# Reading a minibinder's interface, mutation by mutation

The target is an antibiotic biosynthesis monooxygenase from Mycobacterium: MPITVILELKFKPEAVAAGRELMARALQDTRAFDGNLRTDVLVDEDDETHWLIYELWETVEHDEAYRRFRAGAGRLTELPPLLAAAPVKSRYVTTDI

The starting design is a 91-residue minibinder: HSEEEEELEEELFELLEDFQMELMMKFMEIFEDNPDLDEEVYQRLWSEAVDEAEEIFREAVEESPGNPEAVEEAFQALLEKYVEKLAERAQ

Predicted starting complex, target first:
């Protein structure tokens, strides 16, 4: 069953350009990762520092393997200094409603 | 791997994720109070701390069954170590 992950980011205002460059590189890996069905960057229309990263994964196990990658070899060490707040991550199950 | 070993490994991995988030939050607090700190110091100390935490995680998984309480204690000590290192660079 597909799993949706939403990663909420809040950039420092002066770091938005750096954030765009970093995330463009990082999400190449995300989109290429086994079981990634879709990854979109959504930017708040009223606040360019407020982003949502939408990720659709084929299964929970695919998401878990990706999480292991980002906790280890795929760590984004350049990202935390660009942020004004800790990331917020949430996970959702798709239903047939 | 047995279901019990897989469940334990996931528990240990969640501890690793919790450590990384807590470290990030504490580092952000220090940088809010010290905006002149170099981002490269943040990146370097962050990377060092997470490398140590990953090693603790990997060793615990290999020891099967690992000990979540021992890992949690080690992560708390590591957190204190790196928060202090960053705070010293802020002085």
């Amino acid at each position: 069953m597909p799993i949706t992950v939403i990663l909420e980011l809040k950039f420092k205002p002066e770091a938005v350009a750096a954030g765009r460059e970093l995330m463009a590189r990082a999400l190449q890996d995300t989109r290429a990762f086994d079981g990634n069905l879709r990854t979109d960057v959504l930017v708040d229309e009223d606040d360019e520092t407020h982003w949502l990263i939408y990720e659709l994964w084929e299964t929970v196990e695919h998401d878990e393997a990706y999480r292991r990658f980002r906790a280890g070899a795929g760590r984004l060490t350049e990202l935390p200094p660009l942020l004004a707040a800790a990331p917020v991550k949430s996970r959702y199950v798709t239903t047939d409603i | 791997h047995s279901e019990e070993e897989e469940e334990l490994e996931e528990e240990l991995f969640e501890l690793l994720e919790d450590f990384q988030m807590e470290l990030m939050m504490k580092f952000m607090e220090i940088f809010e109070d010290n905006p002149d700190l170099d981002e490269e110091v943040y990146q370097r100390l962050w990377s060092e701390a997470v490398d140590e935490a990953e090693e603790i995680f990997r060793e615990a998984v290999e020891e099967s069954p690992g000990n979540p309480e021992a890992v949690e204690e080690a992560f708390q000590a590591l957190l204190e170590k790196y928060v202090e290192k960053l705070a010293e660079r802020a002085q």

The site on the target includes a charged helix bearing E64, R67 and R68, a loop running from R75 through P80 and P81 to P87, and neighbouring strands. The binder meets it with helices 1 and 2.

All structures and binding outcomes here are computed, not measured. Each step mutates the binder and compares the result with the baseline, the best design so far.

## Step 1: M28Y

Would you expect M28Y to strengthen, weaken or preserve binding? It weakens it greatly, by this prediction. The binder's M28, in helix 1, rests against target L83, A85 and A86, whereas the tyrosine variant cannot be placed reliably. A rigid, bulky ring probably suits this stretch of loop less well than flexible methionine. The starting design remains the baseline.

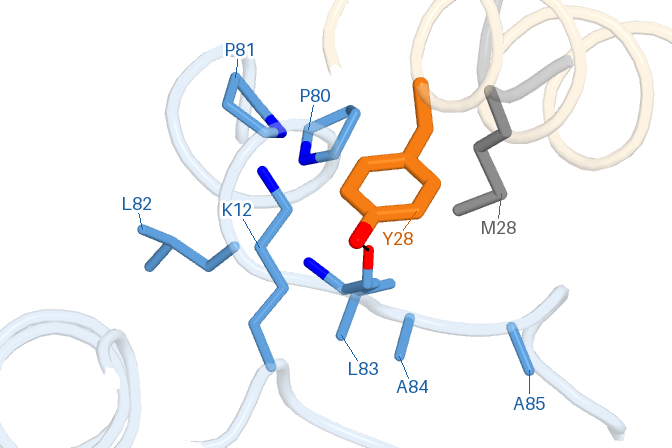
M28Y near target L83, A84 and A85, with the old side chain gray, the new one orange and target residues blue. Dashes in these pictures mark polar contacts in a single prediction; some don't hold up in repeat predictions, and the text doesn't count them.

## Step 2: M21Q+M28Y

Which binds more tightly, the M21Q+M28Y variant or the baseline? The baseline, by a wide predicted margin. Glutamine puts a polar amide where helix 1's M21 lies against target P87, and the binding position is again uncertain. M28Y alone already causes a large drop, so this says little about M21Q. Neither is kept.

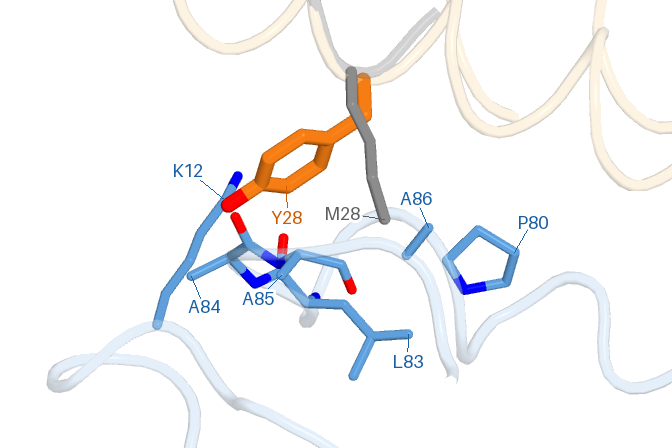
M28Y near target L83, A85 and A86, with the variant laid onto the earlier design's pose.

## Step 3: M21F+Q43N

Is M21F+Q43N a stronger binder than the baseline? No, it is predicted to be weaker. Phenylalanine adds bulk at the contact with target P87, while asparagine shortens the helix 2 side chain that reaches target E78. With no dependable model of the complex, either could be responsible, and both are dropped.

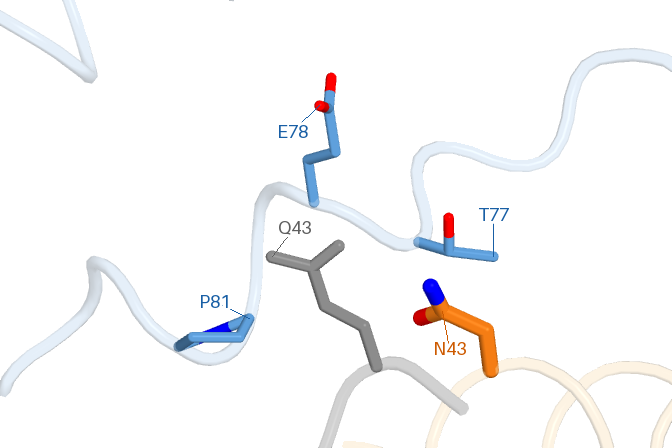
Q43N beside target T77, E78 and P81.

## Step 4: F13Q+M24W+Y42F+Q43L

Does F13Q+M24W+Y42F+Q43L raise, lower or preserve binding? It lowers predicted binding sharply, and the set is discarded.

In the baseline, the binder's F13 lies across target R67, R68 and A71. Its M24 touches target P80 and P87, its Y42 target P80 and P81, and its Q43 target E78. The variant removes a ring at 13, adds a large one at 24 and strips polar groups from 42 and 43. Its placement is too uncertain to show which matters.

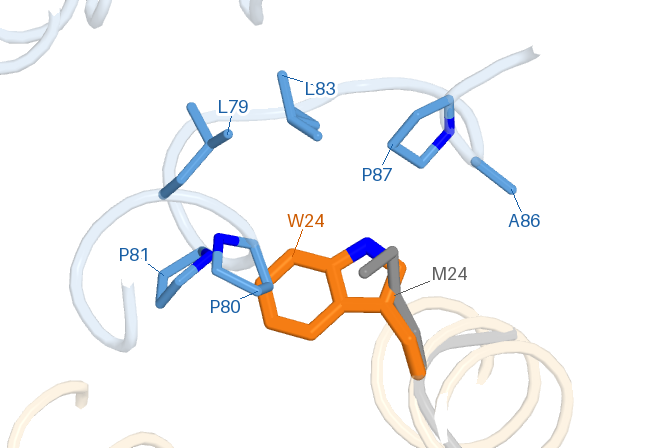
M24W near target P80, L83 and P87, with the variant laid onto the earlier design's pose.

## Step 5: E17W+V50M

What verdict would you give E17W+V50M? Favourable; predicted binding goes up.

In helix 1, position 17 trades a salt bridge with target R67 for tryptophan contacts with target L7, P87 and K89. In helix 2, methionine at 50 keeps valine's contact with target R75 and also reaches A71. The binder's Q20 loses its hydrogen bond to the backbone of target A71, but the added nonpolar contact seems to outweigh the lost polar ones. The pair shares the credit and enters the baseline.

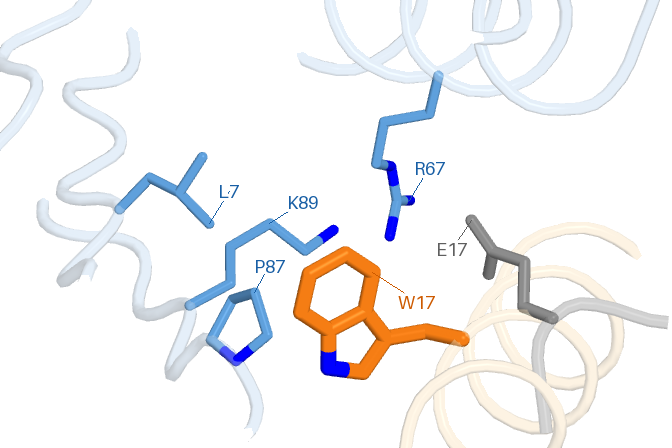
E17W among target L7, R67, P87 and K89.

## Step 6: F13M+D51N

Does F13M+D51N make this a better binder? No, a much worse one in the prediction.

The binder's F13 now spans target E64, R67 and R68, but methionine reaches only R67. In helix 2, neutral N51 makes a hydrogen bond to target R75 where aspartate made a salt bridge, and the binder's S47 loses its hydrogen bonds to that arginine. Both reduced coverage and lost charge plausibly contribute. The baseline stands.

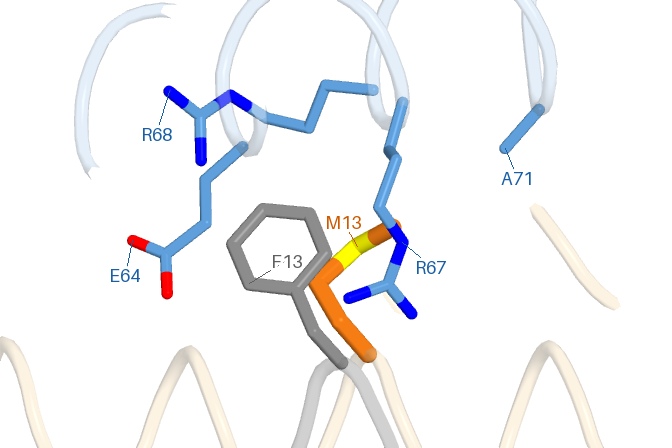
F13M beside target E64, R67 and R68.

## Step 7: R58D

What is your best estimate for R58D: stronger, weaker or unchanged binding? About unchanged, by this prediction. The arginine, in helix 2, has no consistent partner on the target. Aspartate forms a salt bridge with target R68, while the binder's M24 loses touch with target L83. An exposed ion pair may gain little over contact with water. R58D is not adopted.

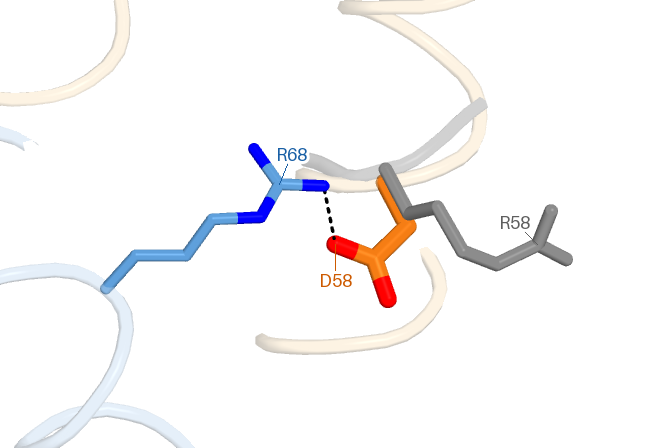
R58D beside target R68.

## Step 8: Y42W

Compare Y42W with the baseline: which binds more tightly? Neither; the predictions look equivalent. Both rings lie against target P80 and P81, and small gains and losses occur elsewhere. Aromatic faces generally sit well on prolines, and tyrosine apparently provides enough surface already, so it stays.

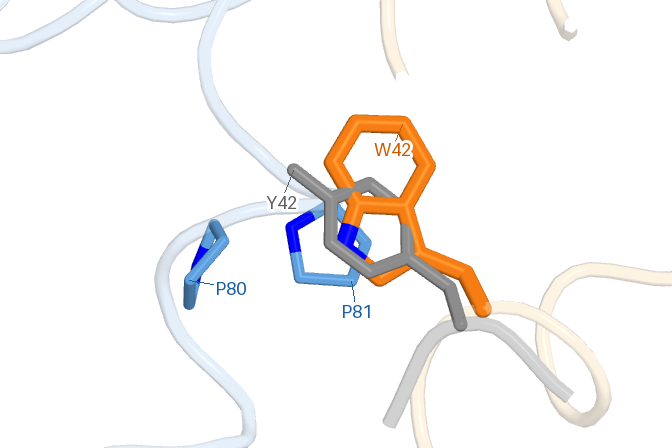
Y42W beside target P80 and P81.

## Step 9: Q43R

Is the Q43R variant a stronger binder? No, the prediction is weaker. Arginine might seem a natural partner for target E78, but although it touches E78 and T77, no salt bridge appears. Meanwhile, the binder's M21 loses target A86 and its M24 loses target L83. The local contacts do not explain the drop, and glutamine is retained.

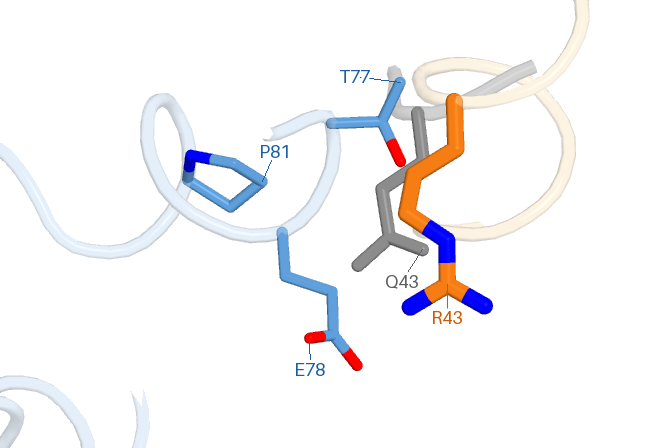
Q43R near target T77, E78 and P81.

## Step 10: S47D

Will S47D raise, lower or preserve binding? It raises predicted binding. The serine, in helix 2, hydrogen-bonds to target R75. Aspartate makes a salt bridge with that arginine and also touches and hydrogen-bonds to target T77. A short acidic side chain that engages both neighbours probably holds this loop better. S47D joins the baseline, and since it comes alone, the credit is clear.

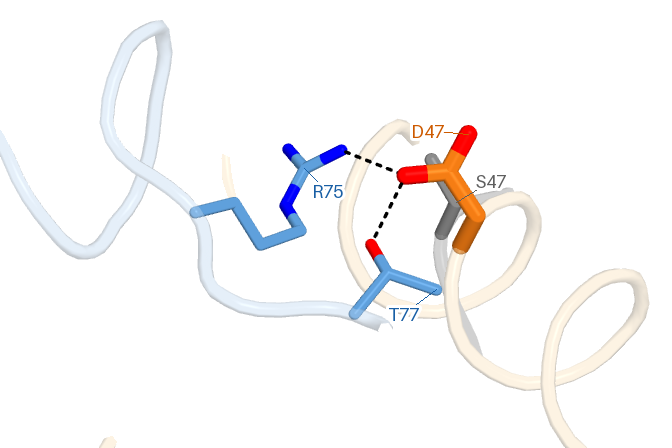
S47D beside target R75 and T77.

## Step 11: M21I+M24I

How would you judge M21I+M24I? Unfavourable; predicted binding goes down.

The binder's M21 touches target A86 and P87, and its M24 reaches target P80, L83, A86 and P87. The isoleucines keep only the proline contacts, and the binder's E9 loses its salt bridge with target R68. Helix 2 gains some contacts, but short, branched side chains seem unable to follow the loop as methionines do. Both methionines stay.

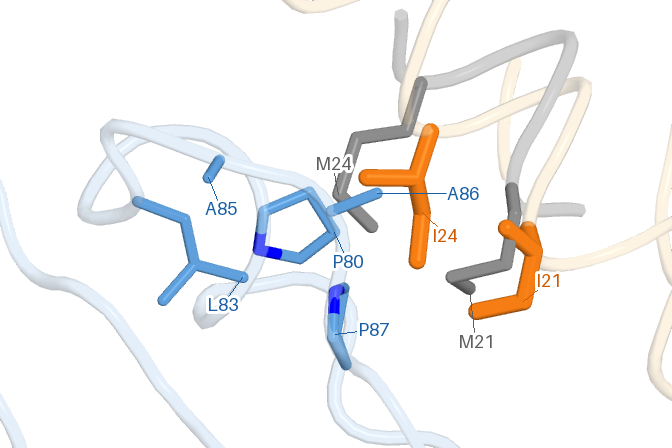
M21I+M24I beside target P80, L83, A86 and P87.

## Step 12: W17E+Q43N

Does W17E+Q43N improve the binder? No, it is predicted to be far worse.

Restoring glutamate at 17 recovers the salt bridge with target R67 but gives up target L7, P87 and K89. Asparagine at 43 keeps target T77 and loses E78. The result fits step 5 in suggesting that tryptophan is worth more than the ion pair, though Q43N, also present in step 3, may share the blame. Neither is carried forward.

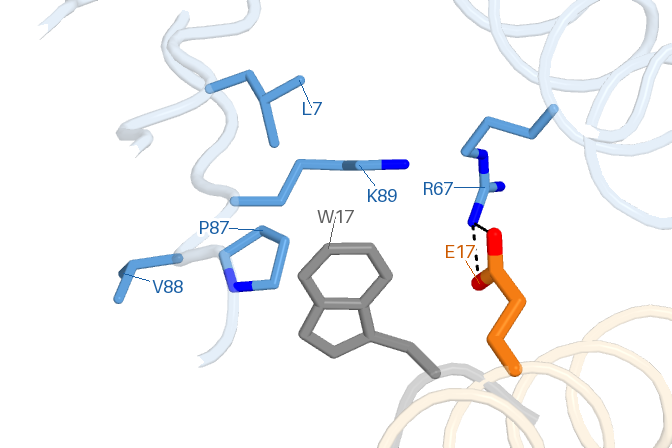
W17E among target L7, R67, P87 and K89.

## Step 13: E9S+Q43V

Do you expect E9S+Q43V to strengthen, weaken or preserve binding? It roughly preserves it, by this estimate.

Serine at 9, in helix 1, gives up a salt bridge with target R68 but also removes a negative charge near target E64, so the effects may cancel. Valine at 43 only grazes target T77 and P81, where glutamine rested against T77 and E78. The baseline is unchanged.

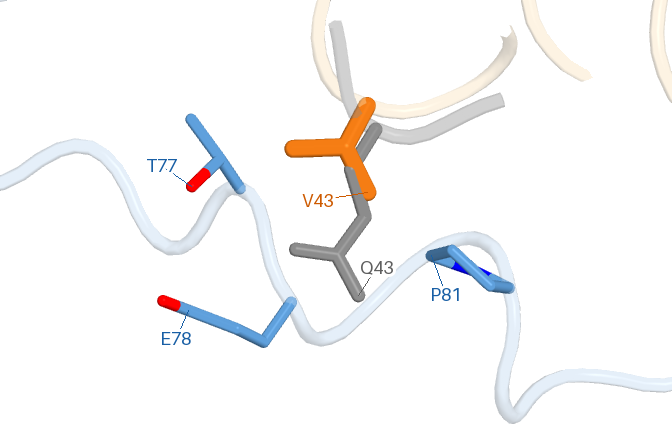
Q43V near target T77, E78 and P81.

## Step 14: E10A+L16Y+M24F+F57I

Which binds more tightly, E10A+L16Y+M24F+F57I or the baseline? The baseline, by far, in the prediction.

The binder's E10 pairs with target R91, while its L16 and F57 only brush target A71 and R68, respectively. M24F puts a rigid ring into the close contact with the target's P80–P87 loop. That makes it a suspect, like M24W earlier, but no trustworthy complex emerges and no mutation is isolated. All are dropped.

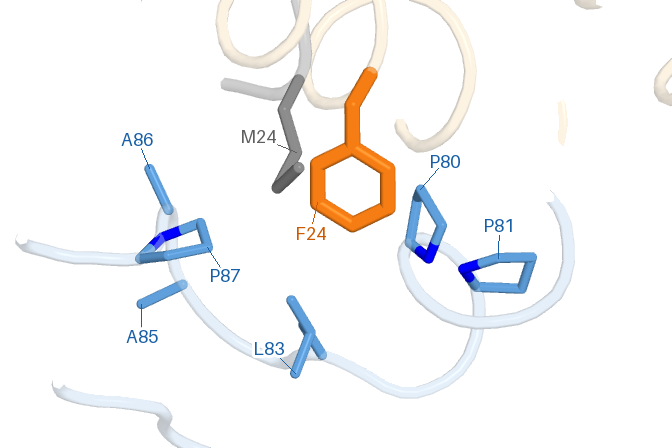
M24F near target P80, L83, A86 and P87.

## Step 15: E39Q+Y42L+M50K+F57Y

Is E39Q+Y42L+M50K+F57Y stronger than the baseline? No, its predicted binding is much weaker.

These helix 2 mutations remove the charge that pairs with target K12, take the ring off target P80 and P81, put lysine where methionine meets target R75, and add a hydroxyl near target R68. Lost packing and charge repulsion are reasonable guesses, but the variant has no well-defined placement to confirm them. It is set aside.

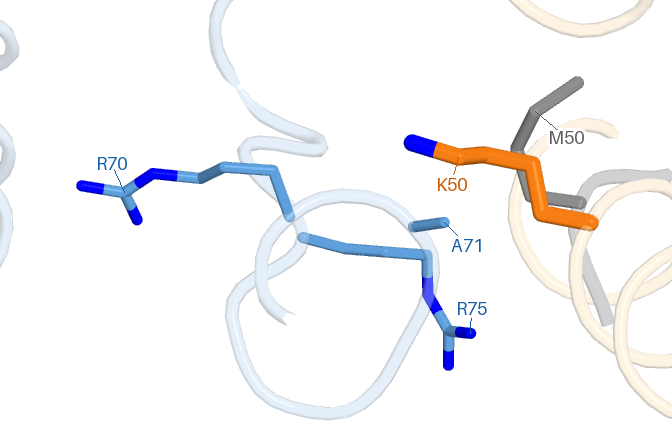
M50K near target R70, A71 and R75.

## Step 16: F13L+M28A+E39R+E54K

Would F13L+M28A+E39R+E54K raise, lower or preserve binding? It lowers it greatly, according to the prediction.

Leucine replaces the ring lying on the target's charged helix, and alanine shortens the side chain touching target L83, A84 and A85. The binder's E39 and E54, partners of target K12 and R75, both become positive. Any of these could hurt, and the bound arrangement is too uncertain to separate them. None is kept.

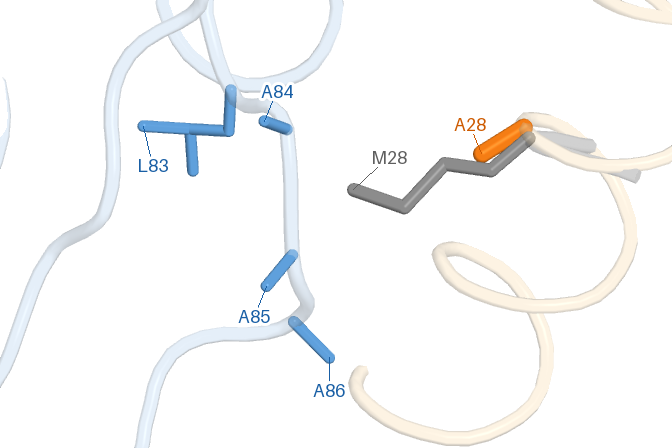
M28A near target L83, A84 and A85, with the variant laid onto the earlier design's pose.

## Step 17: M28I+E54F

What is your verdict on M28I+E54F? Favourable; computed binding rises.

Isoleucine at 28 keeps only target A85 from methionine's contacts. Phenylalanine at 54 gives up a salt bridge with target R75 and settles against target R68, A71 and G72, whose small alanine and glycine leave room for a ring. That new packing is the likelier source of the gain, though neither mutation is tested alone. Both enter the baseline.

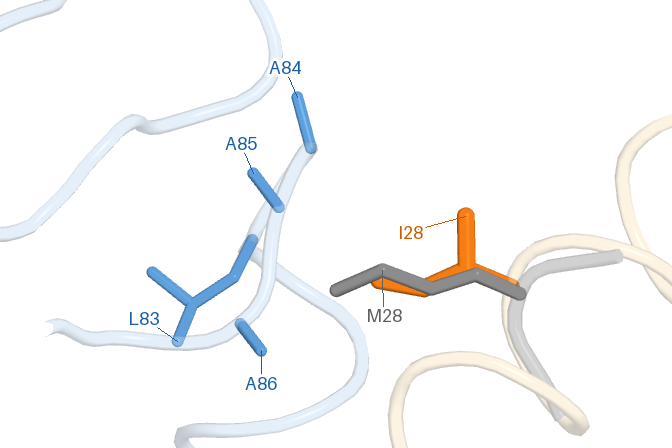
M28I beside target L83, A84, A85 and A86.

## Step 18: E9R+E10Q+M25Q+E32D

Does E9R+E10Q+M25Q+E32D make a better binder? Yes, the prediction says it does.

The binder's E9 and E10 pair with target arginines, but both sit near the like charge of target E64. R9 instead forms salt bridges with target E61 and E64, while neutral Q10 hydrogen-bonds to target R91. Further along helix 1, position 25 only skims target A86 before and after, and 32 has no lasting contact. Better charge matching probably explains the gain, though the mutations are not separated. All are kept.

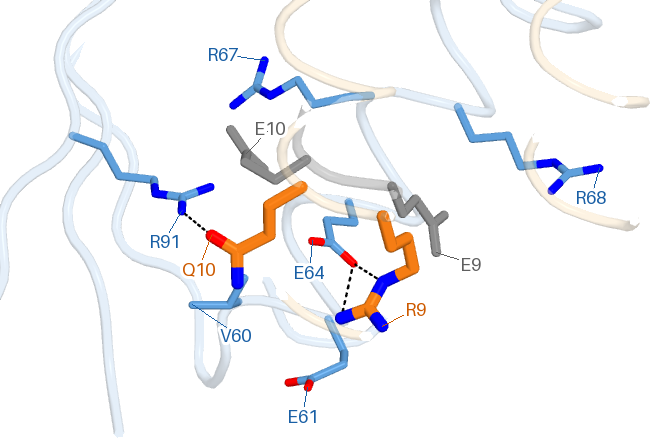
E9R+E10Q near target E61, E64, R67, R68 and R91.

## The resulting design

The best design carries E9R+E10Q+E17W+M25Q+M28I+E32D+S47D+V50M+E54F. It is predicted to bind far better than the start, with a confidently modelled interface.

Its sequence is: HSEEEEELRQELFELLWDFQMELMQKFIEIFDDNPDLDEEVYQRLWDEAMDEAFEIFREAVEESPGNPEAVEEAFQALLEKYVEKLAERAQ

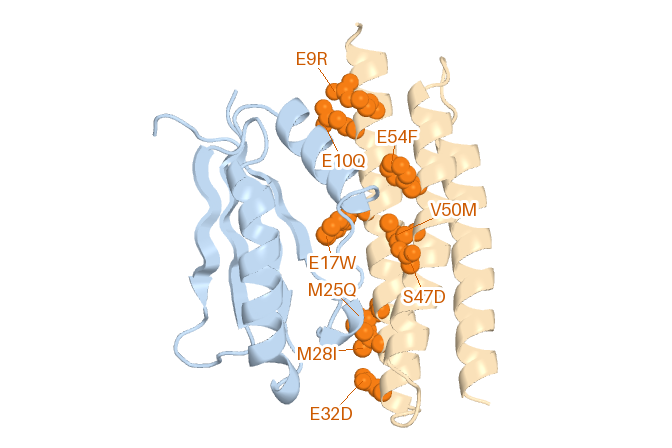
The final complex, with the target pale blue, the binder pale orange and side chains that differ from the start as orange spheres.

## What this target wants

The predictions favor aromatic rings at binder positions 13 and 54 against the target's helix, at 17 against target L7, P87 and K89, and at 42 against target P80 and P81. They favor flexible methionines at 21 and 24 along the target's loop, and at 50 beside target A71 and R75. Position 28 accommodates methionine or isoleucine.

Among polar contacts, they favor aspartates at binder positions 47 and 51 for target R75, and arginine at 9 with neutral glutamine at 10 near the target's acidic E61 and E64. Of all these preferences, the gain from D47 is the only one shown by a single mutation.

The predictions argue against tyrosine at binder position 28 and arginine at 43. Less directly, they discourage losing the ring at 13 or 17, putting rings or branched side chains at 21 and 24, and placing positive charge near target R75. Salt bridges are not automatically worth having: adding one at 58 changes little, and the improved designs trade those at 17 and 54 for aromatic packing.